The binder covers one edge of a β-sheet in a PASTA domain-containing protein from Nocardiaceae, together with the neighbouring helix and loops. It is a minibinder of 94 residues, which lays its first strand alongside the target's edge strand and its first helix across the sheet. All structures and outcomes here are computed, and no verdict on binding has been tested by experiment.

Target sequence: MAGVVVAGAVSFGAAGVAQAGELIRVPNVTGMSVFGATERLSEAGFDNVIASSPDATGLVAGTTPRAGTLADEDTTVILLVPSD

Starting binder: PRHHHRRRVLIQVKGPSSADILRFIAENLPKKSRFQRVLGEADSLAENRRAARDFAASFGSRARLISVEQPSEDLVVIRVRIGPFDVTVRSMAN

Modelled complex:
Amino acid sequence: MAGVVVAGAVSFGAAGVAQAGELIRVPNVTGMSVFGATERLSEAGFDNVIASSPDATGLVAGTTPRAGTLADEDTTVILLVPSD
Amino acid sequence: PRHHHRRRVLIQVKGPSSADILRFIAENLPKKSRFQRVLGEADSLAENRRAARDFAASFGSRARLISVEQPSEDLVVIRVRIGPFDVTVRSMAN
Repeated sequence: MAGVVVAGAVSFGAAGVAQAGELIRVPNVTGMSVFGATERLSEAGFDNVIASSPDATGLVAGTTPRAGTLADEDTTVILLVPSD
Repeated sequence: PRHHHRRRVLIQVKGPSSADILRFIAENLPKKSRFQRVLGEADSLAENRRAARDFAASFGSRARLISVEQPSEDLVVIRVRIGPFDVTVRSMAN
């Protein structure tokens, strides 16, 4: 038998399942406009945002996940905006 | 794999009442999240049109794709009507 190649793996002890994504704290965007909140969330690493209303005069009343929550960077953040 | 070029994807939902809008978002969040990811990776208007058609189709016959426009090099705007809800999606380059 020609040539036996031994590949060494030294990283044992960590979980055997690789998990993509980083945990990021959801910033507090209460009181911002929808577009301002979207920009702030993108700066923190959350690029996927849903707003309950396109009303430009409405201000963000809260988010899901709530501000301060650790969430995966691909989490969709919902802006809670009063509408009428 | 490599770090993605991230696009900002904002979905805005207008409907009959705040309660109806929030219920609609909550019930369809997985579909919206998937759509946002697909748009974040789309490289052409044709890809954005395909994604918009597939998104609307996922809601069945009550959904109608209204338009897919690219007003600027860095912005695609998609409008879909789903029953009583108007959904506007903006995909913006970072």

Each design is made from the best one so far, called the baseline, and is compared with it. Mutated residues always belong to the binder.

With leucine in place of Gln36, the model judges the binder far less likely to bind. The glutamine, on the first helix, rests against the target's Asn48 and hydrogen-bonds to Thr76 and the Val49 backbone. Leucine's side chain cannot make such bonds, which may be why no reliable pose emerges.

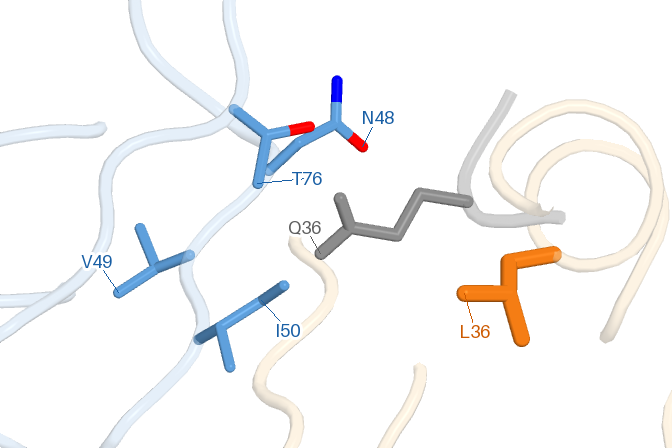
Leucine in place of Gln36 near the target's Asn48, Val49 and Thr76, with the old side chain gray, the new one orange and target residues blue. The close-ups each come from a single predicted structure, whose polar contacts are dashed; the description keeps to bonds found in a majority of the models.

Tyrosine in place of Arg6 lowers the predicted likelihood of binding. This loop arginine forms a salt bridge with the target's Asp47. A neutral ring cannot replace that charge pairing, and the binder's placement becomes uncertain.

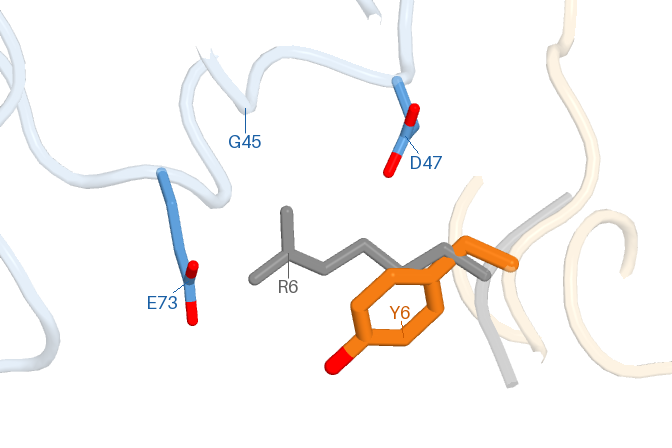
Tyrosine in place of Arg6, with the target's Asp47 and Glu73.

A design with tyrosine in place of Ile11 is much less likely to bind, by the model. Ile11, in the first strand, pairs its backbone with the target's Val49 and Ala51 while its side chain lies against Ile50. The variant has no dependable pose, perhaps because a large ring crowds the paired strands.

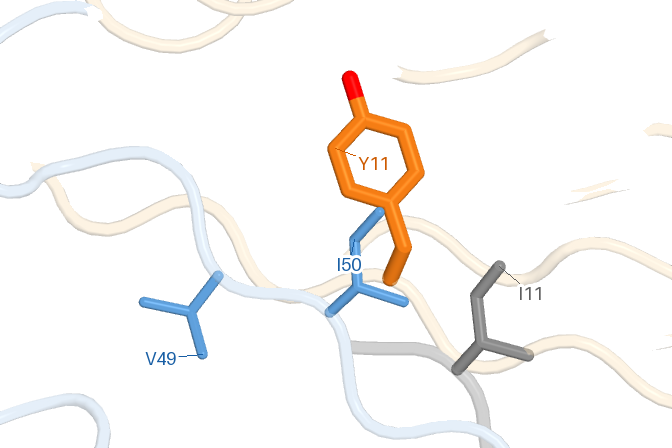
Tyrosine in place of Ile11, beside the target's Val49 and Ile50.

Phenylalanine in place of Asn94 makes predicted binding far less likely. The C-terminal asparagine only grazes the target's Ser42 and Asp47, so lost contacts hardly explain why the model cannot settle on a complex. A bulky hydrophobic group may simply suit these polar neighbours poorly.

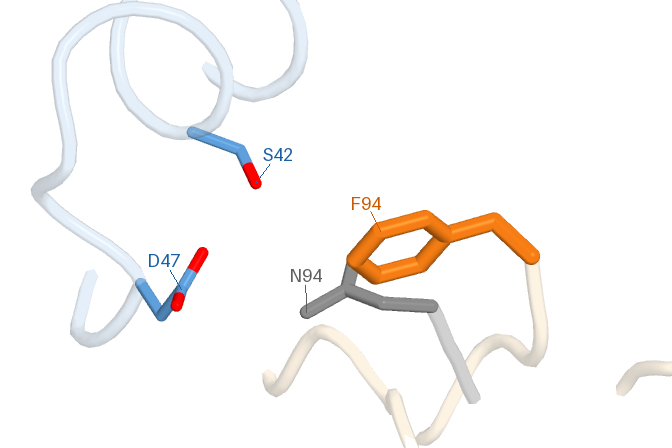
Phenylalanine in place of Asn94, near the target's Ser42 and Asp47.

With asparagine in place of Arg6, the modelled chance of binding falls steeply. Asparagine is short and neutral, unable to form the salt bridge to the target's Asp47, and no trustworthy pose results. Taken with tyrosine, this suggests that the position needs positive charge as well as polarity.

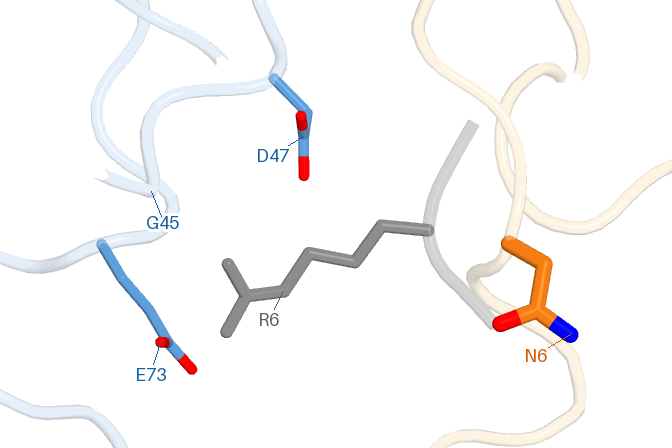
Asparagine in place of Arg6, laid onto the earlier design's pose, with the target's Asp47 and Glu73.

The next design combines methionine in place of Ile11, threonine in place of Ile21 and glutamine in place of Asn94, and the model finds it more likely to bind. Met11 preserves the strand pairing and the contact with the target's Ile50. Thr21, on the first helix, still meets the target's Ser52, now joined by the binder's Leu22. Gln94, a methylene longer than asparagine, hydrogen-bonds to the target's Ser42 and Asp47. Those bonds plausibly help, but no single mutation can be credited. All three pass into the new baseline.

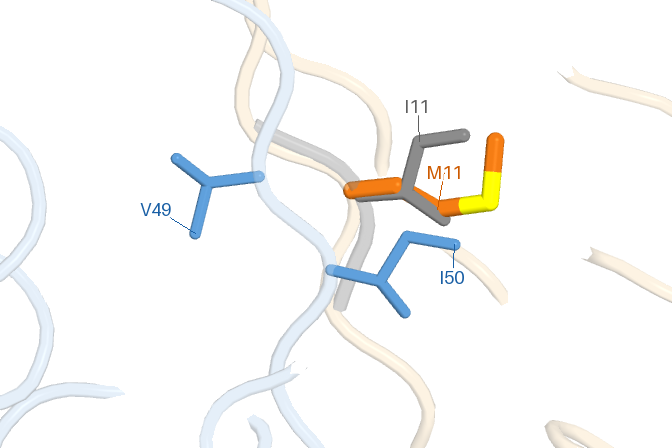
Methionine in place of Ile11, beside the target's Val49 and Ile50.

Glycine in place of Ser18 leaves the predicted likelihood of binding about the same, and the baseline stands. This helix serine initially hydrogen-bonded to the target's Ser83, but by now it only brushes Val81 and Ser83. Glycine has no lasting contact, so little seems to be given up.

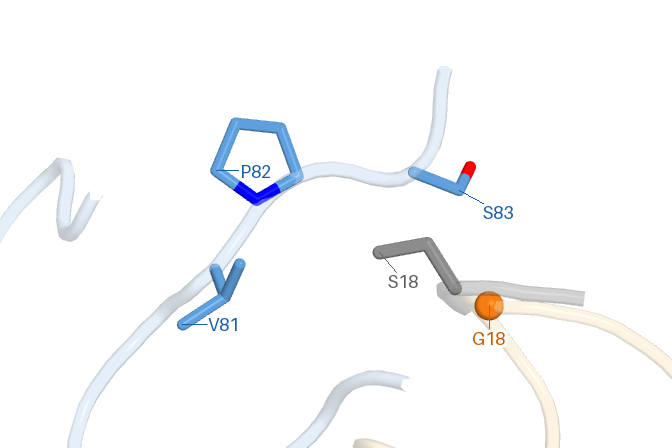
Glycine in place of Ser18, near the target's Val81, Pro82 and Ser83.

Given phenylalanine in place of Leu10, the binder is far less likely to bind, by the model. From the first strand, the leucine nestles against Val34 and Phe35 of the target's helix and Val49 of its edge strand. Phenylalanine is also hydrophobic, yet yields no reliable pose, suggesting that size and shape matter here.

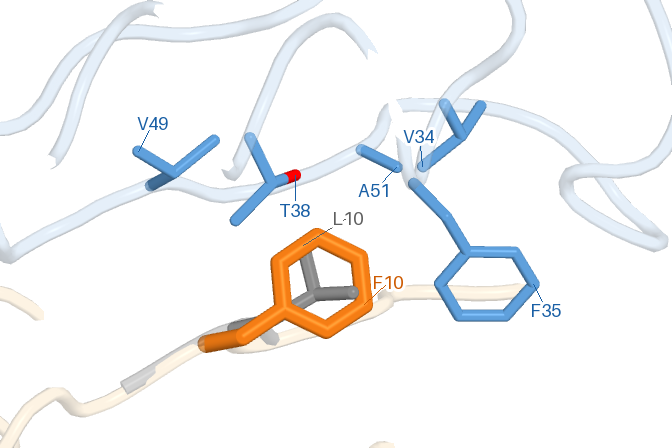
Phenylalanine in place of Leu10, among the target's Val34, Phe35, Thr38 and Val49.

Together, leucine in place of Arg7, tyrosine in place of Leu10 and leucine in place of Ile25 sharply reduce the modelled likelihood of binding. Arg7 scarcely reaches the target's Asp47, whereas Ile25 lies on its Ile50, Ser52 and Ile78. The variant cannot be placed with confidence. Another ring at position 10 is a reasonable suspect, though the three effects cannot be separated.

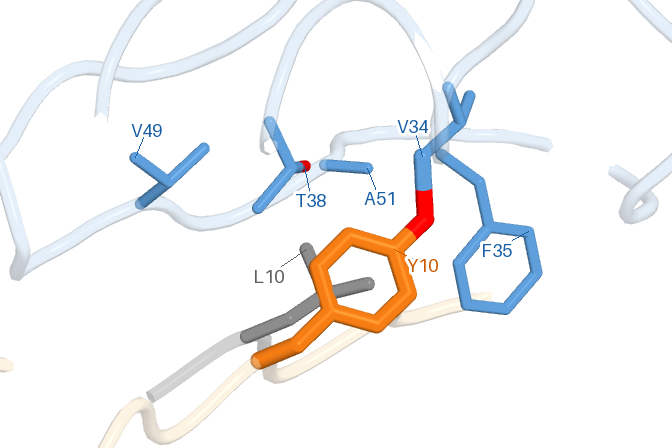
Tyrosine in place of Leu10, among the target's Val34, Phe35, Thr38 and Val49.

Phenylalanine in place of Arg8 gives a design the model considers much less likely to bind. The ring keeps this strand position's contacts with the target's Thr38 and Ser42 and adds Asp47, so the contacts alone do not explain the drop. Losing a positive charge near an acidic residue may contribute.

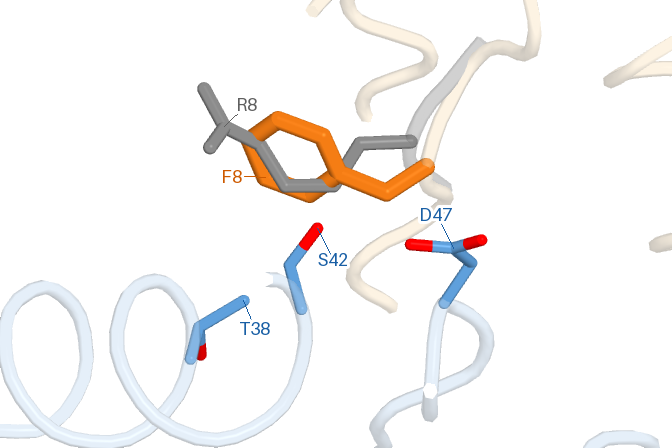
Phenylalanine in place of Arg8, with the old binder laid onto the new pose, near the target's Thr38, Ser42 and Asp47.

With isoleucine in place of Gln12, predicted binding becomes more likely. Both side chains lie against the target's Pro54, so no new partner accounts for the gain. Isoleucine's preference for strands and its nonpolar surface may suit the site better. The mutation joins the baseline.

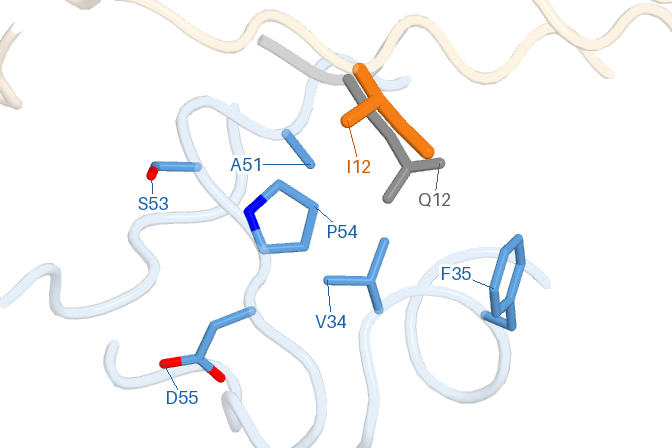
Isoleucine in place of Gln12, near the target's Phe35, Ala51 and Pro54.

Methionine in place of Lys32 raises the modelled likelihood of binding. The lysine has no persistent target contact in the baseline, while methionine settles on the target's hydrophobic Ile50 without bringing a charge to it. Along the same helix, Ser33 gains a hydrogen bond to the target's Thr76, Gln36 recovers its bonds to Val49 and Thr76, and Leu29 leaves Ile50. The helix appears to seat better, and this design becomes the baseline.

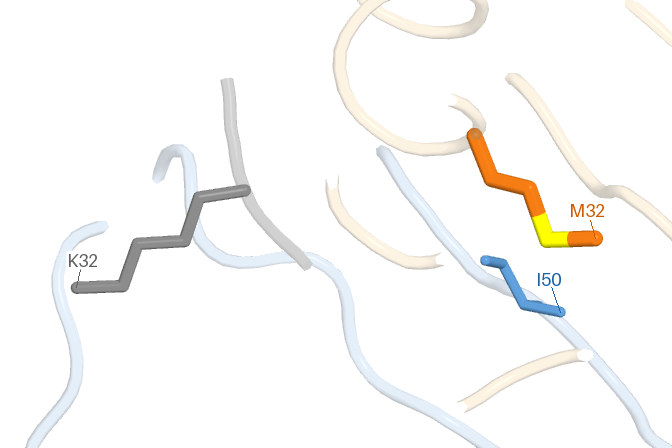
Methionine in place of Lys32, with the old binder laid onto the new pose, beside the target's Ile50.

A design carrying valine in place of Leu22 is about as likely to bind as the baseline, by the model, and is not retained. Leucine rests on the target's Ser52, whereas the shorter valine only skims Ser52 and Leu80. That packing apparently contributes little.

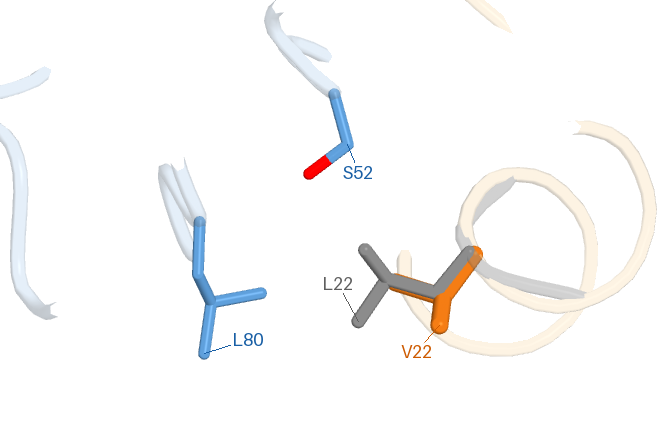
Valine in place of Leu22, near the target's Ser52 and Leu80.

Methionine in place of Leu22 makes no real difference to predicted binding, so leucine stays. The side chain trades the target's Ser52 for Leu80, and the binder's Lys14 loses its packing against Pro54. Position 22 seems to accept several nonpolar shapes.

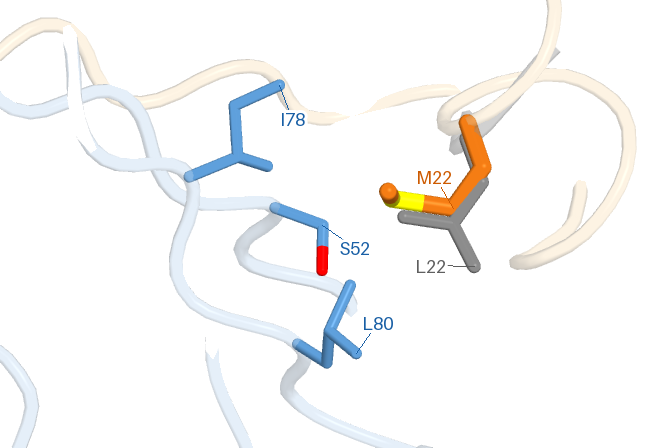
Methionine in place of Leu22, with the target's Ser52, Ile78 and Leu80.

With valine in place of Leu29, the model's verdict on binding hardly moves, and the baseline is kept. The helix position's contact with the target's Ile78 becomes marginal. Ile25 also covers Ile78 in the baseline, which may make the loss affordable.

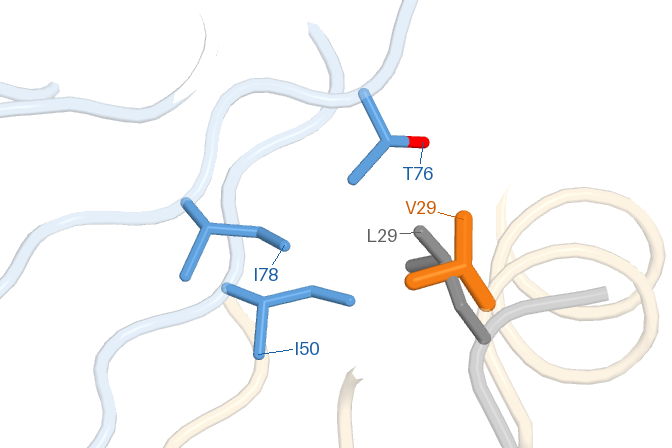
Valine in place of Leu29, near the target's Ile50, Thr76 and Ile78.

Leucine in place of Gly15 leaves the binder less likely to bind, by the model. The glycine makes no regular target contact and leucine merely brushes the target's Pro54, so the contacts offer little explanation. The loop after the first strand may need glycine's backbone freedom.

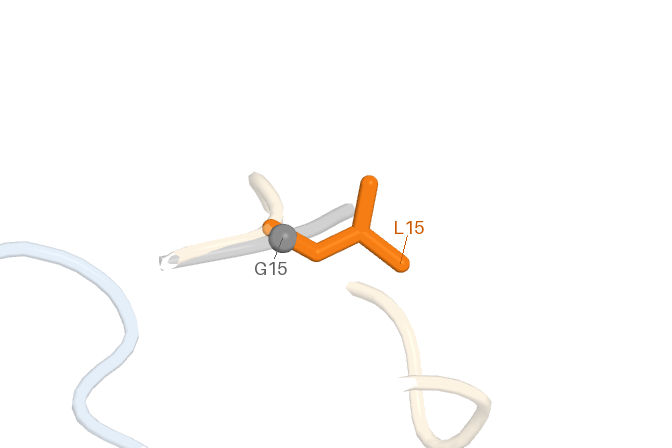
Leucine in place of Gly15, with no target residue close enough to be drawn.

Alanine in place of Arg2, proline in place of Val9 and aspartate in place of Lys14 jointly make binding far less likely in the prediction. Val9 pairs its backbone with the target's Asp47 and Val49; proline, lacking an amide hydrogen, loses that pairing. Asp14 gives up the lysine's packing and hydrogen bond at the target's Pro54, and Ala2 loses a faint contact with Glu73. The binder's Arg8 also shifts from Thr38 to Asp47. Disrupted strand pairing is a likely cause, though it is not tested alone.

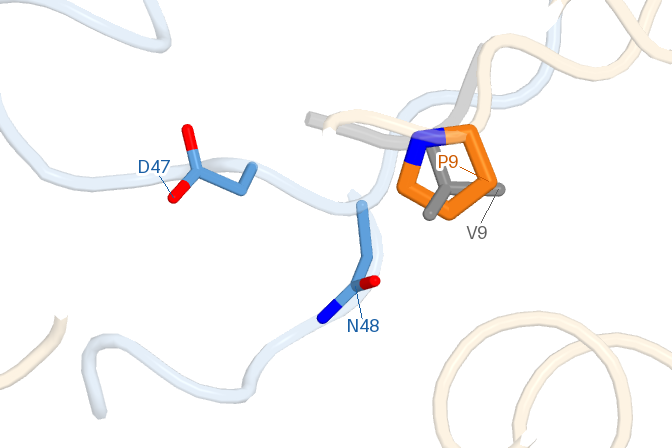
Proline in place of Val9, beside the target's Asp47 and Asn48.

Threonine in place of Gln36 is roughly neutral for predicted binding, and glutamine is retained. Threonine gives up the bonds to the target's Val49 and Thr76 but touches and hydrogen-bonds to Asn48. Set beside the leucine result, obtained on an earlier baseline, this suggests that a polar group matters more than its exact partner.

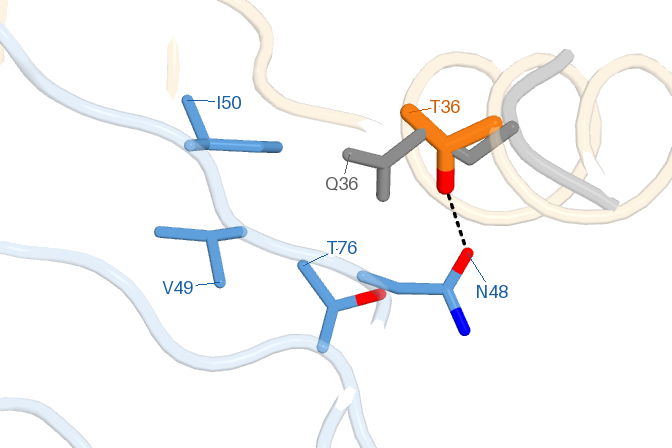
Threonine in place of Gln36, with the target's Asn48, Val49 and Thr76.

With phenylalanine in place of Met11, the model rates binding as less likely. The backbone bonds to the target's Val49 and Ala51 and the packing on Ile50 all persist, leaving the decline unexplained by contacts. As with tyrosine, a rigid ring may fit less well than an aliphatic chain.

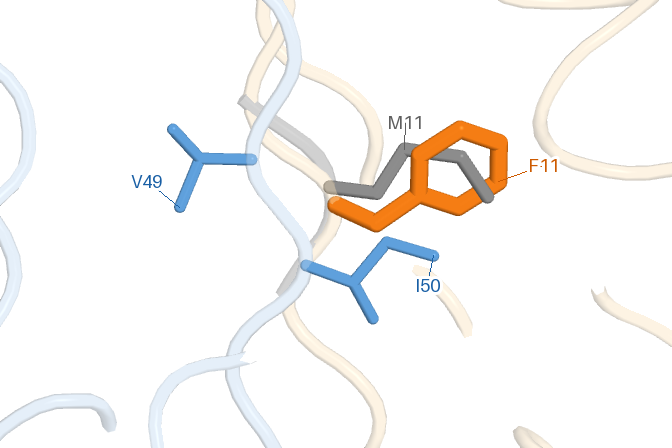
Phenylalanine in place of Met11, beside the target's Val49 and Ile50.

The best design overall is therefore the one that introduces Met32, carrying Met11, Ile12, Thr21 and Gln94 with it. Its modelled interface is confident, and it is predicted to be far more likely to bind than the starting binder.

Final binder: PRHHHRRRVLMIVKGPSSADTLRFIAENLPKMSRFQRVLGEADSLAENRRAARDFAASFGSRARLISVEQPSEDLVVIRVRIGPFDVTVRSMAQ

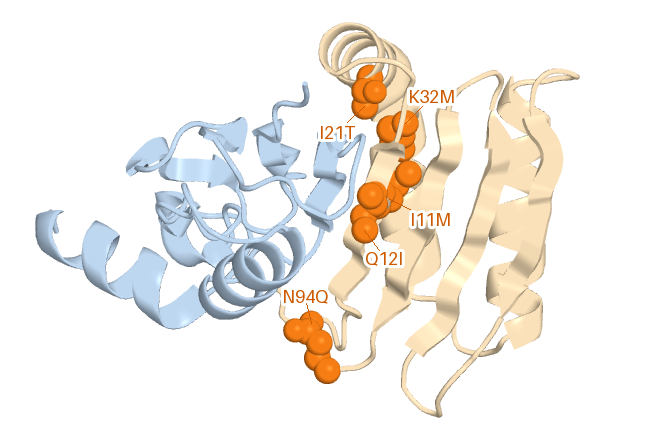
The whole final complex, with the target pale blue, the binder pale orange and side chains that differ from the start as orange spheres.

For this target, the predictions favor an unbroken binder strand whose positions 9, 11 and 13 pair with the target's backbone from Asp47 to Ser53. Its central side chains are best aliphatic: leucine at 10 against the target's Val34, Phe35 and Val49, methionine or isoleucine at 11 on Ile50, and isoleucine at 12, which meets Phe35 in the final model. The helix supplies nonpolar cover for the target's Ile50 and Ile78 through Ile25 and Met32, with a hydrogen-bonding side chain at 36 beside Asn48. Positions 18, 22 and 29 tolerate the changes tried.

At the polar rim, the predictions favor arginine at 8 and at 6, where the final salt bridge is to the target's Asp74, and they accommodate glutamine at 94 against Ser42 and Asp47. They weigh against aromatic rings at 6, 8, 10, 11 and 94, leucine at 15 or 36, and probably proline within the pairing strand.